Interviewer: The target is a lipocalin-like domain-containing protein from the Bacteroidota/Chlorobiota group.

Target sequence: MRYLISLVGLFILLSCSSSEKNNFSGDWELVNLFRDNEAIPSLEGPTIISSFRSENLVFYYNTLMYYKVQDDSLFFYDEQTNDLSRAFKYEFMEADILSLKFNRKMKLDSVKIINITYESIWSKVD

Starting nanobody, numbered sequentially along the chain: QVQLVETGGGLVQPGGSLRLSCTASGFTFGDYSMTWYRQAPGKQRELVAVILSSSGRRNYTDSVRGRFTISRDNTKNMVYLQMNSLKPEDTAVYYCNVANSGSWGQGTQVTVSS

Here is the predicted structure of the unmutated complex.
Amino acid sequence: MRYLISLVGLFILLSCSSSEKNNFSGDWELVNLFRDNEAIPSLEGPTIISSFRSENLVFYYNTLMYYKVQDDSLFFYDEQTNDLSRAFKYEFMEADILSLKFNRKMKLDSVKIINITYESIWSKVD
Amino acid sequence: QVQLVETGGGLVQPGGSLRLSCTASGFTFGDYSMTWYRQAPGKQRELVAVILSSSGRRNYTDSVRGRFTISRDNTKNMVYLQMNSLKPEDTAVYYCNVANSGSWGQGTQVTVSS
């Protein structure tokens, strides 16, 4: 029921938050990385920060990218080539907790394809 | 290897309080953010609270904000969840978790029932 409660609460968020309407802005610490709902370790160390610095720039895992938000999707483009690099479904579970999800299809054999869901949970630092 | 042991769950009436504890070992405790998650029967695990190693900031899901408090004691390698004003919808197994390590405790059952 998280999304429905958040949607019902949107009226309050709009009244409070011209700065919160720029929802991605700021520094976010990675809290968990999940593969099919199982927590997996990050190889990047104990503290991983991603930073949304403007309307279109993000440092994501220490890589500068352009970002674009479209509906419930978040797209990252390579800063130098402008190639699409990452695509996520995003959700602000709260103003200060962000979920980024993507799926991969993996072929197990000639006829069986499975869908693997990855999710990262980010918490606002400031 | 990382080990996490949750304690402090139990049966409590609505409006009551519990304090959960998590004892951590096998890693440099102060370097990692710590979280509490919960999982009710038939539901997916949900984040409850986080205490960040980078800033010490405490973030909560709205369903518990103002009622639950996460804290840590780096000298004892402990993380805590103080749960006040408990409601039946808080009934779940509560897990502590080390951020970015893929490590979970065994969980502790909290049951809020009149």
């Amino acid at each position: 029921m998280r999304y429905l409660i958040s949607l019902v609460g949107l009226f309050i968020l709009l009244s409070c938050s011209s700065s919160e309407k720029n929802n991605f802005s700021g520094d976010w610490e990675l809290v968990n990385l999940f593969r099919d709902n199982e927590a997996i370790p990050s190889l990047e160390g104990p503290t991983i920060i991603s930073s949304f610095r403007s309307e279109n720039l993000v440092f994501y895992y220490n890589t500068l990218m352009y970002y674009k938000v479209q509906d419930d999707s978040l797209f990252f483009y390579d800063e130098q080539t402008n190639d699409l690099s990452r695509a996520f479904k995003y959700e602000f579970m709260e103003a200060d907790i962000l979920s980024l999800k993507f799926n991969r299809k993996m072929k197990l054999d000639s006829v069986k394809i499975i869908n693997i869901t990855y999710e990262s949970i980010w918490s606002k630092v400031d | 290897q990382v080990q996490l042991v949750e304690t402090g769950g139990g049966l409590v009436q609505p409006g009551g309080s519990l304090r959960l504890s998590c004892t951590a070992s096998g890693f440099t405790f102060g370097d990692y953010s710590m979280t509490w998650y919960r999982q009710a029967p038939g539901k997916q695990r949900e984040l409850v609270a986080v205490i960040l190693s980078s800033s010490g900031r405490r973030n909560y899901t709205d369903s518990v904000r103002g009622r639950f408090t996460i804290s840590r004691d780096n000298t004892k390698n402990m993380v805590y969840l103080q749960m006040n004003s408990l409601k039946p919808e808080d009934t779940a197994v509560y897990y502590c978790n080390v951020a970015n390590s893929g490590s979970w405790g065994q969980g502790t059952q909290v049951t809020v029932s009149s």

Designer: All the structures and outcomes here are computed predictions, with no experimental testing behind them.

Interviewer: Say whether changing the binder's Ser54 to Asp raises binding.

Designer: It doesn't; predicted binding falls sharply, and no reliable complex emerges. Ser54, in CDR2, hydrogen-bonds to the target's Glu29. That carboxylate probably suits a small hydroxyl much better than a larger group sharing its negative charge. The starting nanobody remains the working design.

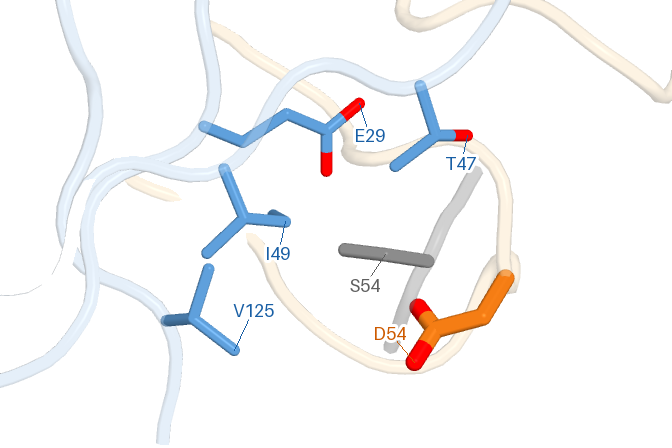
Ser54 to Asp near the target's Glu29, Thr47, Ile49 and Val125, with the old side chain gray, the new one orange and target residues blue. Here and below, any dashes link polar atoms that lie close in one sampled model; only those that persist from model to model count as bonds in the text.

Interviewer: Do Thr35 to Ser and Asn59 to Gln together strengthen binding?

Designer: No, predicted binding stays about the same. In CDR1, Thr35 only grazes the target's Val31 and Asn32, whereas Ser hydrogen-bonds to Asn32. In CDR2, Gln59 does what Asn did, resting against the target's Asp96 and hydrogen-bonding to Ser123 and the Lys124 backbone. Both substitutions preserve the polar chemistry, and gains and losses elsewhere may cancel. Neither is kept.

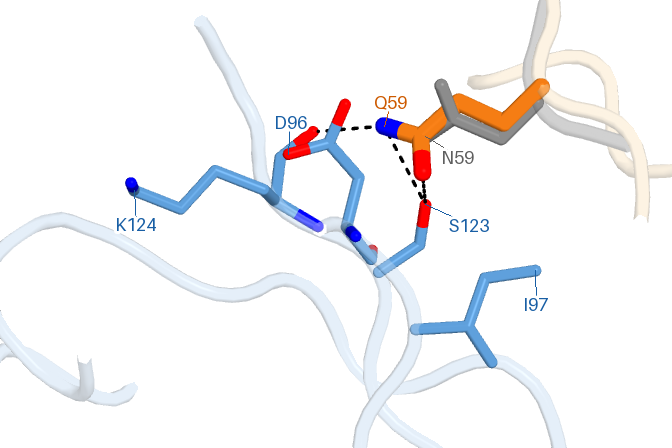
Asn59 to Gln beside the target's Asp96, Ile97, Ser123 and Lys124.

Interviewer: Do Ala99 to Trp and Gly102 to Trp reduce the binder's hold?

Designer: Yes, the predicted hold is greatly reduced, with no dependable pose. Both positions are in CDR3, where Ala99 lies against the target's Val31 and Gly102 skims the loop from Ala39 to Pro41. The bulky rings may not fit, though either could be responsible. Both are dropped.

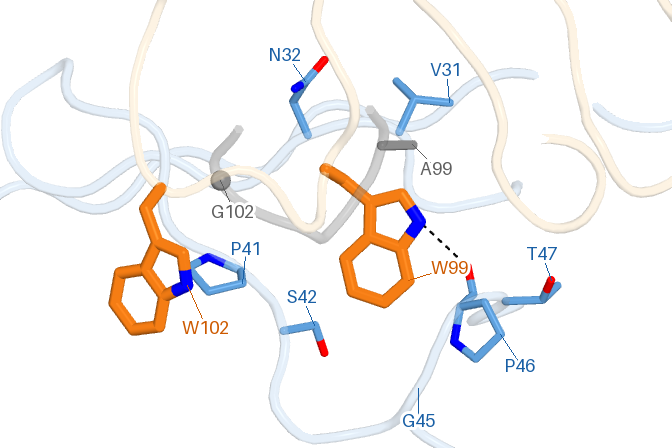
Ala99 to Trp and Gly102 to Trp, with target residues including Val31, Asn32, Pro41 and Ser42.

Interviewer: Should a candidate changing Ala99 to Ile bind worse than the working design?

Designer: No, it is expected to bind better. Ala reached only the target's Val31; Ile also meets Leu30, Asn32 and Ser42, and forms a backbone hydrogen bond with Ser42. The binder's Thr35 now settles against Val31 too. The branched hydrocarbon appears to fill space that Ala left open, outweighing the contacts that neighboring Asn100 loses with Leu30 and Val31. This becomes the working design.

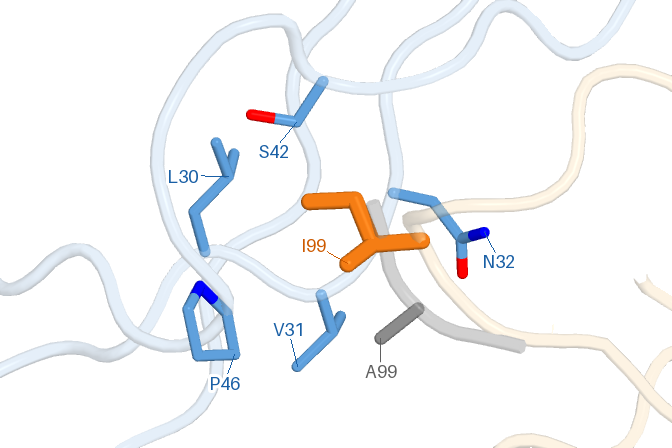
Ala99 to Ile among the target's Leu30, Val31, Asn32, Ser42 and Pro46.

Interviewer: Say whether Thr35 to Asp raises binding.

Designer: It doesn't; it lowers predicted binding severely, leaving the placement uncertain. In the working design, Thr35 touches the target's Val31 and hydrogen-bonds to Asn32. Ser was tolerated here in an earlier pair, so the likely trouble is burying a charge beside nonpolar Val31. Thr stays.

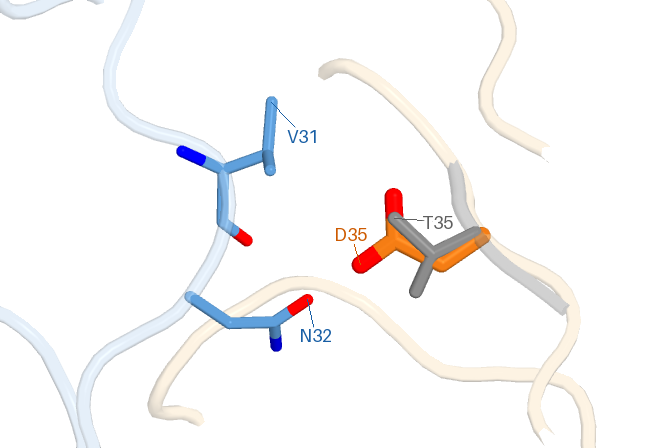
Thr35 to Asp, laid onto the earlier design's pose, near the target's Val31 and Asn32.

Interviewer: Do Tyr32 to Leu and Asn59 to Leu strengthen binding?

Designer: No, modelled binding gets much weaker. Tyr32 in CDR1 rests on the target's Pro46, a favorable pairing of rings, while Leu finds no lasting contact. Leu59 still touches the target's Asp96 and Ile97, but cannot make Asn's hydrogen bonds to Ser123 and the Lys124 backbone. Either loss could matter, and neither substitution goes forward.

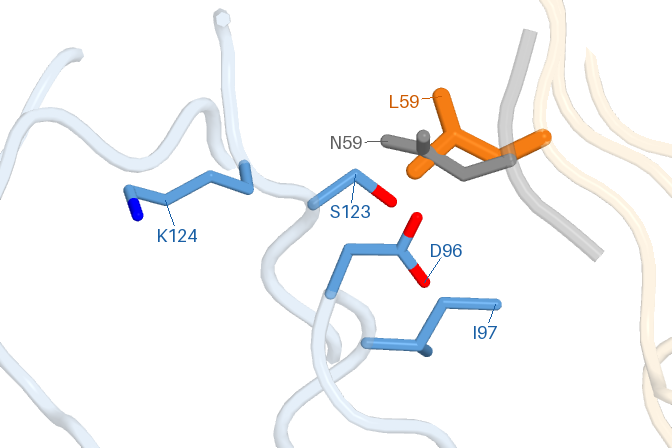
Asn59 to Leu beside the target's Asp96, Ile97, Ser123 and Lys124.

Interviewer: Do Leu52 to Arg and Gly102 to Ser reduce the hold?

Designer: Yes, the computed hold drops steeply, and no convincing pose is found. Leu52 in CDR2 lies against the target's Glu29, Ser123 and Val125. Arg could in principle pair with Glu29, but may be too long and polar for that space. Ser might also disturb the shape Gly102 gives CDR3. Both are discarded.

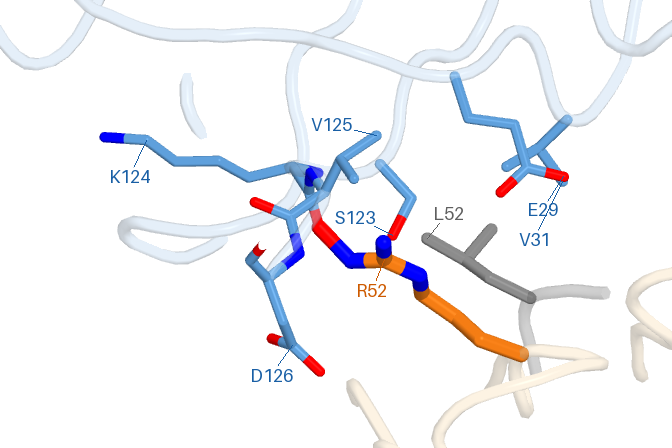
Leu52 to Arg, with target residues including Glu29, Val31, Ser123 and Val125.

Interviewer: Should the candidate with Val50 to Asn and Ser54 to Asn bind worse than the working design?

Designer: Yes, far worse by prediction, without a settled complex. Val50 in CDR2 makes a hydrophobic contact with the target's Val31, which an amide would serve poorly. Asn54 is uncharged, but may not reproduce the small serine's hydrogen bond to the target's Glu29. The effects can't be separated, and neither substitution is retained.

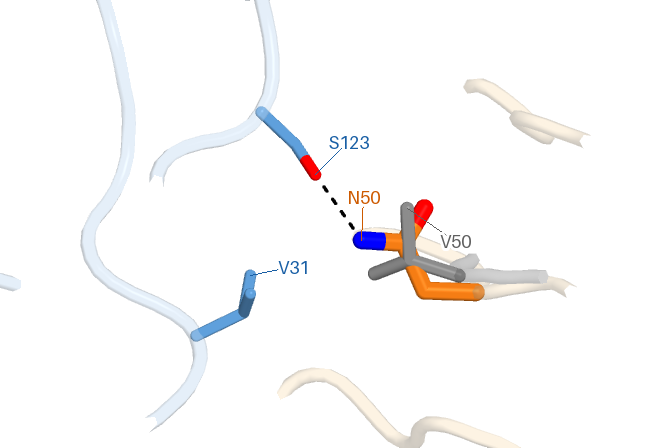
Val50 to Asn near the target's Val31 and Ser123.

Interviewer: Say whether Val50 to Thr with Gly102 to Leu raises binding.

Designer: It doesn't; predicted binding drops heavily, and the pose is unreliable. Thr has Val's shape but brings a hydroxyl toward the target's Val31. Leu adds bulk where Gly102 passes the target's Ala39, Ile40 and Pro41. Either might be the cause, so the working design stands.

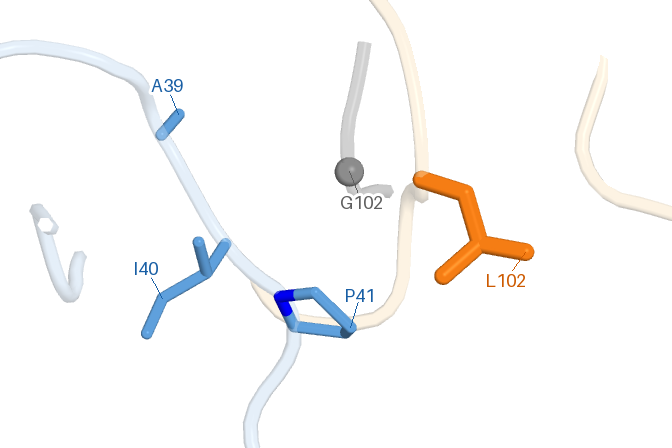
Gly102 to Leu beside the target's Ala39, Ile40 and Pro41.

Interviewer: Does Ile99 to Tyr strengthen binding?

Designer: No, predicted binding gets weaker. Tyr keeps contact with the target's Leu30, Val31 and Ser42 and loses Asn32. It also reaches Pro46 and Ile48 and hydrogen-bonds to the backbone from Gly45 to Thr47. Those additions don't explain a decline; perhaps the long, flat ring fits less comfortably than Ile, which stays.

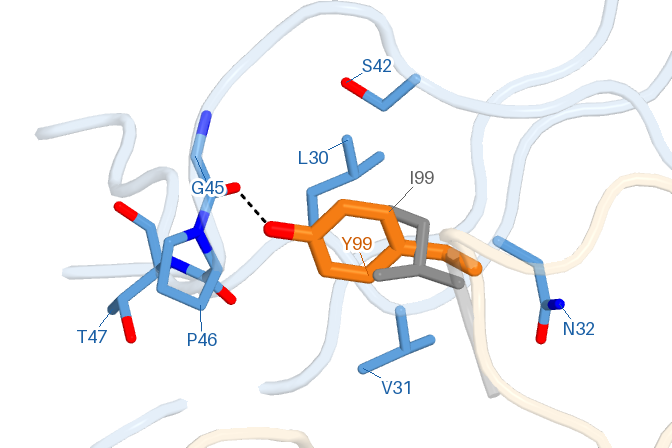
Ile99 to Tyr, with target residues including Leu30, Val31, Asn32, Ser42 and Pro46.

Interviewer: Do Asn100 to Ala and Ser101 to Gly reduce the hold?

Designer: No, the predicted hold becomes firmer. Before and after, these CDR3 residues only brush the target's loop around Pro41, so their own contacts explain little. However, the binder's Ile99 now also reaches the target's Leu33, and framework Asp62 gains a backbone hydrogen bond with Glu94. Trimming the side chains may let CDR3 seat better. The credit belongs to the pair, and both join the working design.

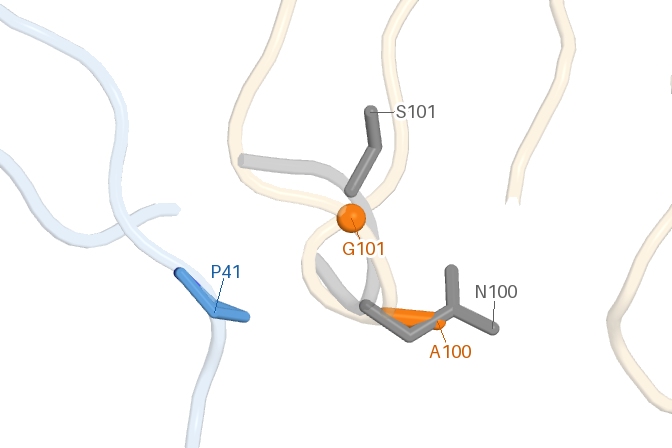
Asn100 to Ala and Ser101 to Gly near the target's Pro41.

Interviewer: Should the candidate with Tyr32 to Asn and Ser53 to Tyr bind worse than the working design?

Designer: Yes, it is expected to bind worse. Asn32 in the binder gives up Tyr's contact with the target's Pro46, and neighboring Asp31 loses that proline too. In CDR2, Tyr53 leans on the target's Thr47 in place of Ser's hydrogen bond to Glu29. The new contacts apparently don't compensate, so both are set aside.

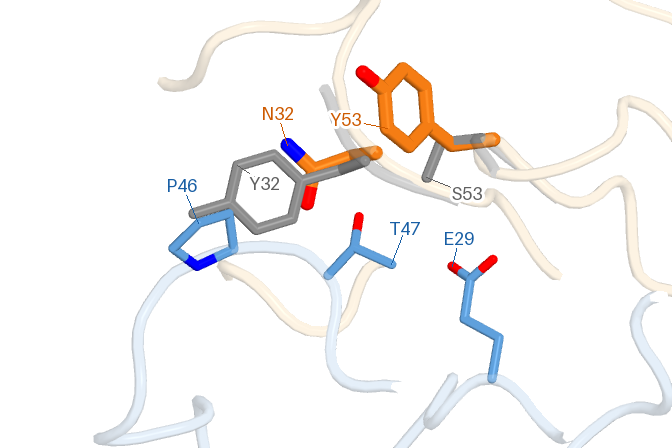
Tyr32 to Asn and Ser53 to Tyr near the target's Glu29, Pro46 and Thr47.

Interviewer: Say whether Ile99 to Gln raises binding.

Designer: It doesn't; it lowers predicted binding. Gln hydrogen-bonds to the target's backbone at Ser42, Gly45 and Pro46, but of Ile's packing partners it retains only Val31. As with Tyr, extra hydrogen bonds bring no benefit, which suggests that a close aliphatic fit matters more here. Ile remains.

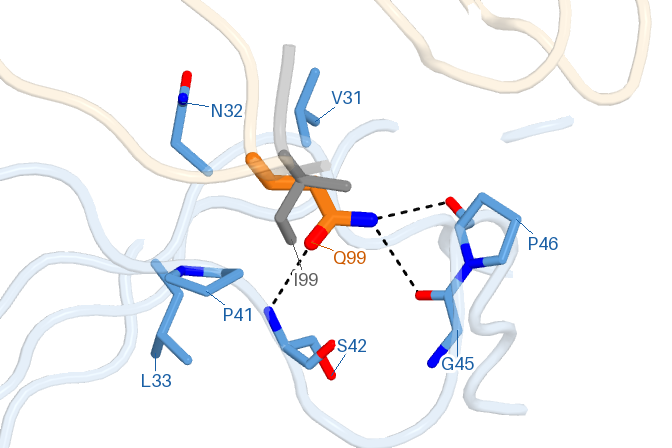
Ile99 to Gln, with target residues including Val31, Leu33, Ser42, Gly45 and Pro46.

Interviewer: Does Arg57 to Lys strengthen binding?

Designer: No, computed binding is about the same. Arg57 in CDR2 forms a salt bridge with the target's Asp96 and lies along Lys124 and Asp126. Lys loses the bridge, but touches Val125 and Asp126 and hydrogen-bonds to the Asp126 backbone. That particular bridge therefore seems dispensable when a long, positive side chain remains. The working design keeps Arg.

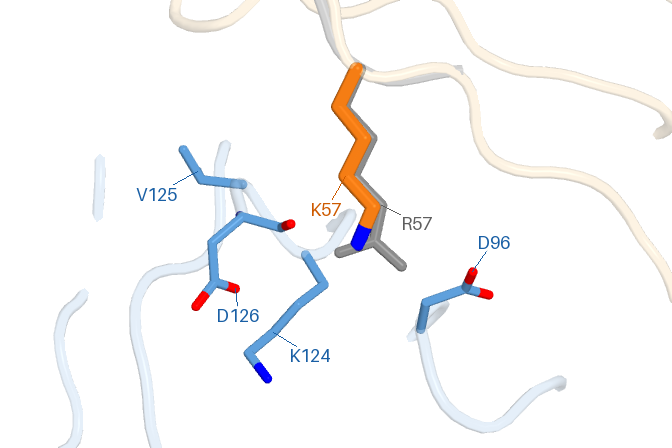
Arg57 to Lys near the target's Asp96, Lys124, Val125 and Asp126.

Interviewer: Do Ser53 to Arg and Ser55 to Ala reduce the hold?

Designer: Yes, the modelled hold is reduced. Despite its positive charge, Arg53 leaves the target's Glu29 and hydrogen-bonds to Thr47. Ala55 lacks the hydroxyl that bonded to the target's Val125 backbone, and the binder's Ser54 also loses Glu29. These CDR2 serines seem to work as a network. Neither substitution is kept.

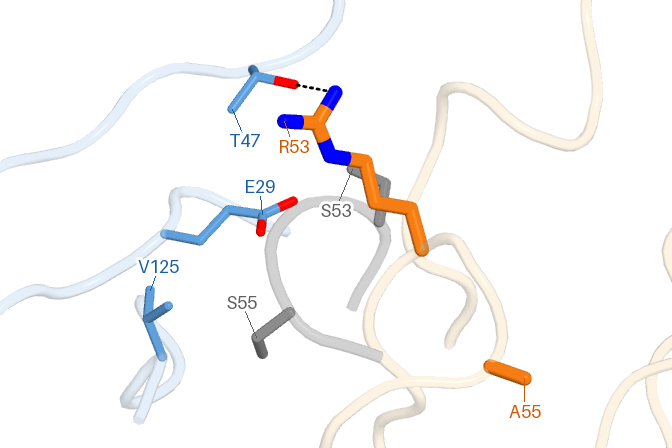
Ser53 to Arg and Ser55 to Ala near the target's Glu29, Thr47 and Val125.

Interviewer: Should the candidate with Arg57 to Tyr and Gly102 to Tyr bind worse than the working design?

Designer: Yes, the prediction is much worse, with no trustworthy pose. Tyr57 removes the positive charge near the target's Asp96 and Asp126, while Tyr102 may crowd the loop from Ala39 to Pro41. Every candidate replacing Gly102 has fared this way, though always with another substitution present. Both are left out.

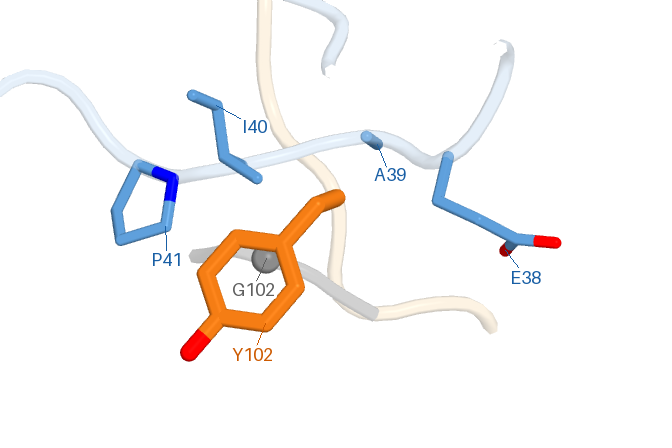
Gly102 to Tyr, laid onto the earlier design's pose, beside the target's Glu38, Ala39, Ile40 and Pro41.

Interviewer: Say whether Val50 to Leu with Leu52 to Pro raises binding.

Designer: It doesn't; predicted binding falls a long way, and the complex is poorly defined. Leu50 stays hydrophobic but may be too large against the target's Val31. Pro52 could distort the CDR2 backbone and disrupt Leu's contacts with the target's Glu29, Ser123 and Val125. The blame can't be divided, and both are dropped.

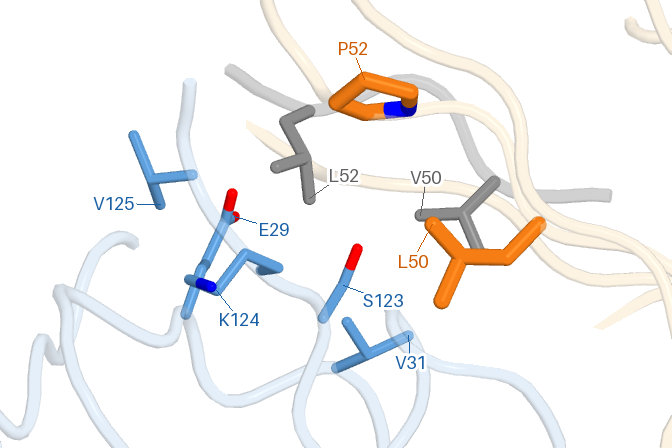
Val50 to Leu and Leu52 to Pro, with target residues including Glu29, Val31, Ser123 and Val125.

Interviewer: Does Ser33 to Thr strengthen binding?

Designer: No, it is predicted to weaken it. This CDR1 residue keeps its hydrogen bond to the target's Glu29 and now touches Val31, but the binder's Thr35 loses its own contact with Val31. The added methyl may nudge a closely fitted patch out of place. Ser stays.

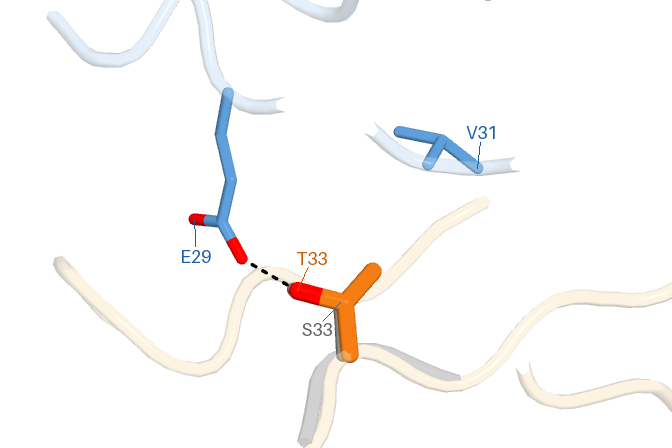
Ser33 to Thr beside the target's Glu29 and Val31.

Interviewer: Which design comes out best overall?

Designer: The one combining Ala99 to Ile, Asn100 to Ala and Ser101 to Gly. It is predicted to bind far better than the start, with moderate confidence in the modelled interface.

Its sequence is: QVQLVETGGGLVQPGGSLRLSCTASGFTFGDYSMTWYRQAPGKQRELVAVILSSSGRRNYTDSVRGRFTISRDNTKNMVYLQMNSLKPEDTAVYYCNVIAGGSWGQGTQVTVSS

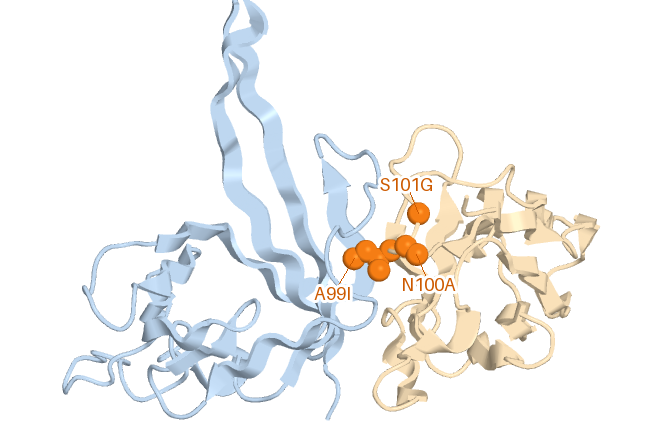
The whole final complex, with the target pale blue, the binder pale orange and side chains that differ from the start as orange spheres.

Interviewer: What does this target want from a binder?

Designer: The predictions favor nonpolar packing around the target's Val31, supplied by the binder's Ile99, Val50 and Thr35, with Leu52 alongside. Position 99 does best with a medium-sized aliphatic side chain, followed by small residues at 100 and 101. For the target's Glu29, they favor serines at binder positions 33, 53 and 54, with Ser55 bonding to the Val125 backbone.

Around that center, they support an amide at binder position 59 for the target's Ser123 and Lys124, a positive residue at 57, and Tyr32 against the target's Pro46. The binder's Tyr37, Leu47, Asn97 and Trp104 also contact the target, but were never varied.

The clearest things to avoid are negative charge at binder positions 35 and 54, extra bulk at 33, and Tyr or Gln at 99. Leaving Val50, Leu52 and Gly102 alone also looks prudent, although that advice, like the preferences at 32, 53, 55 and 59, rests on paired substitutions.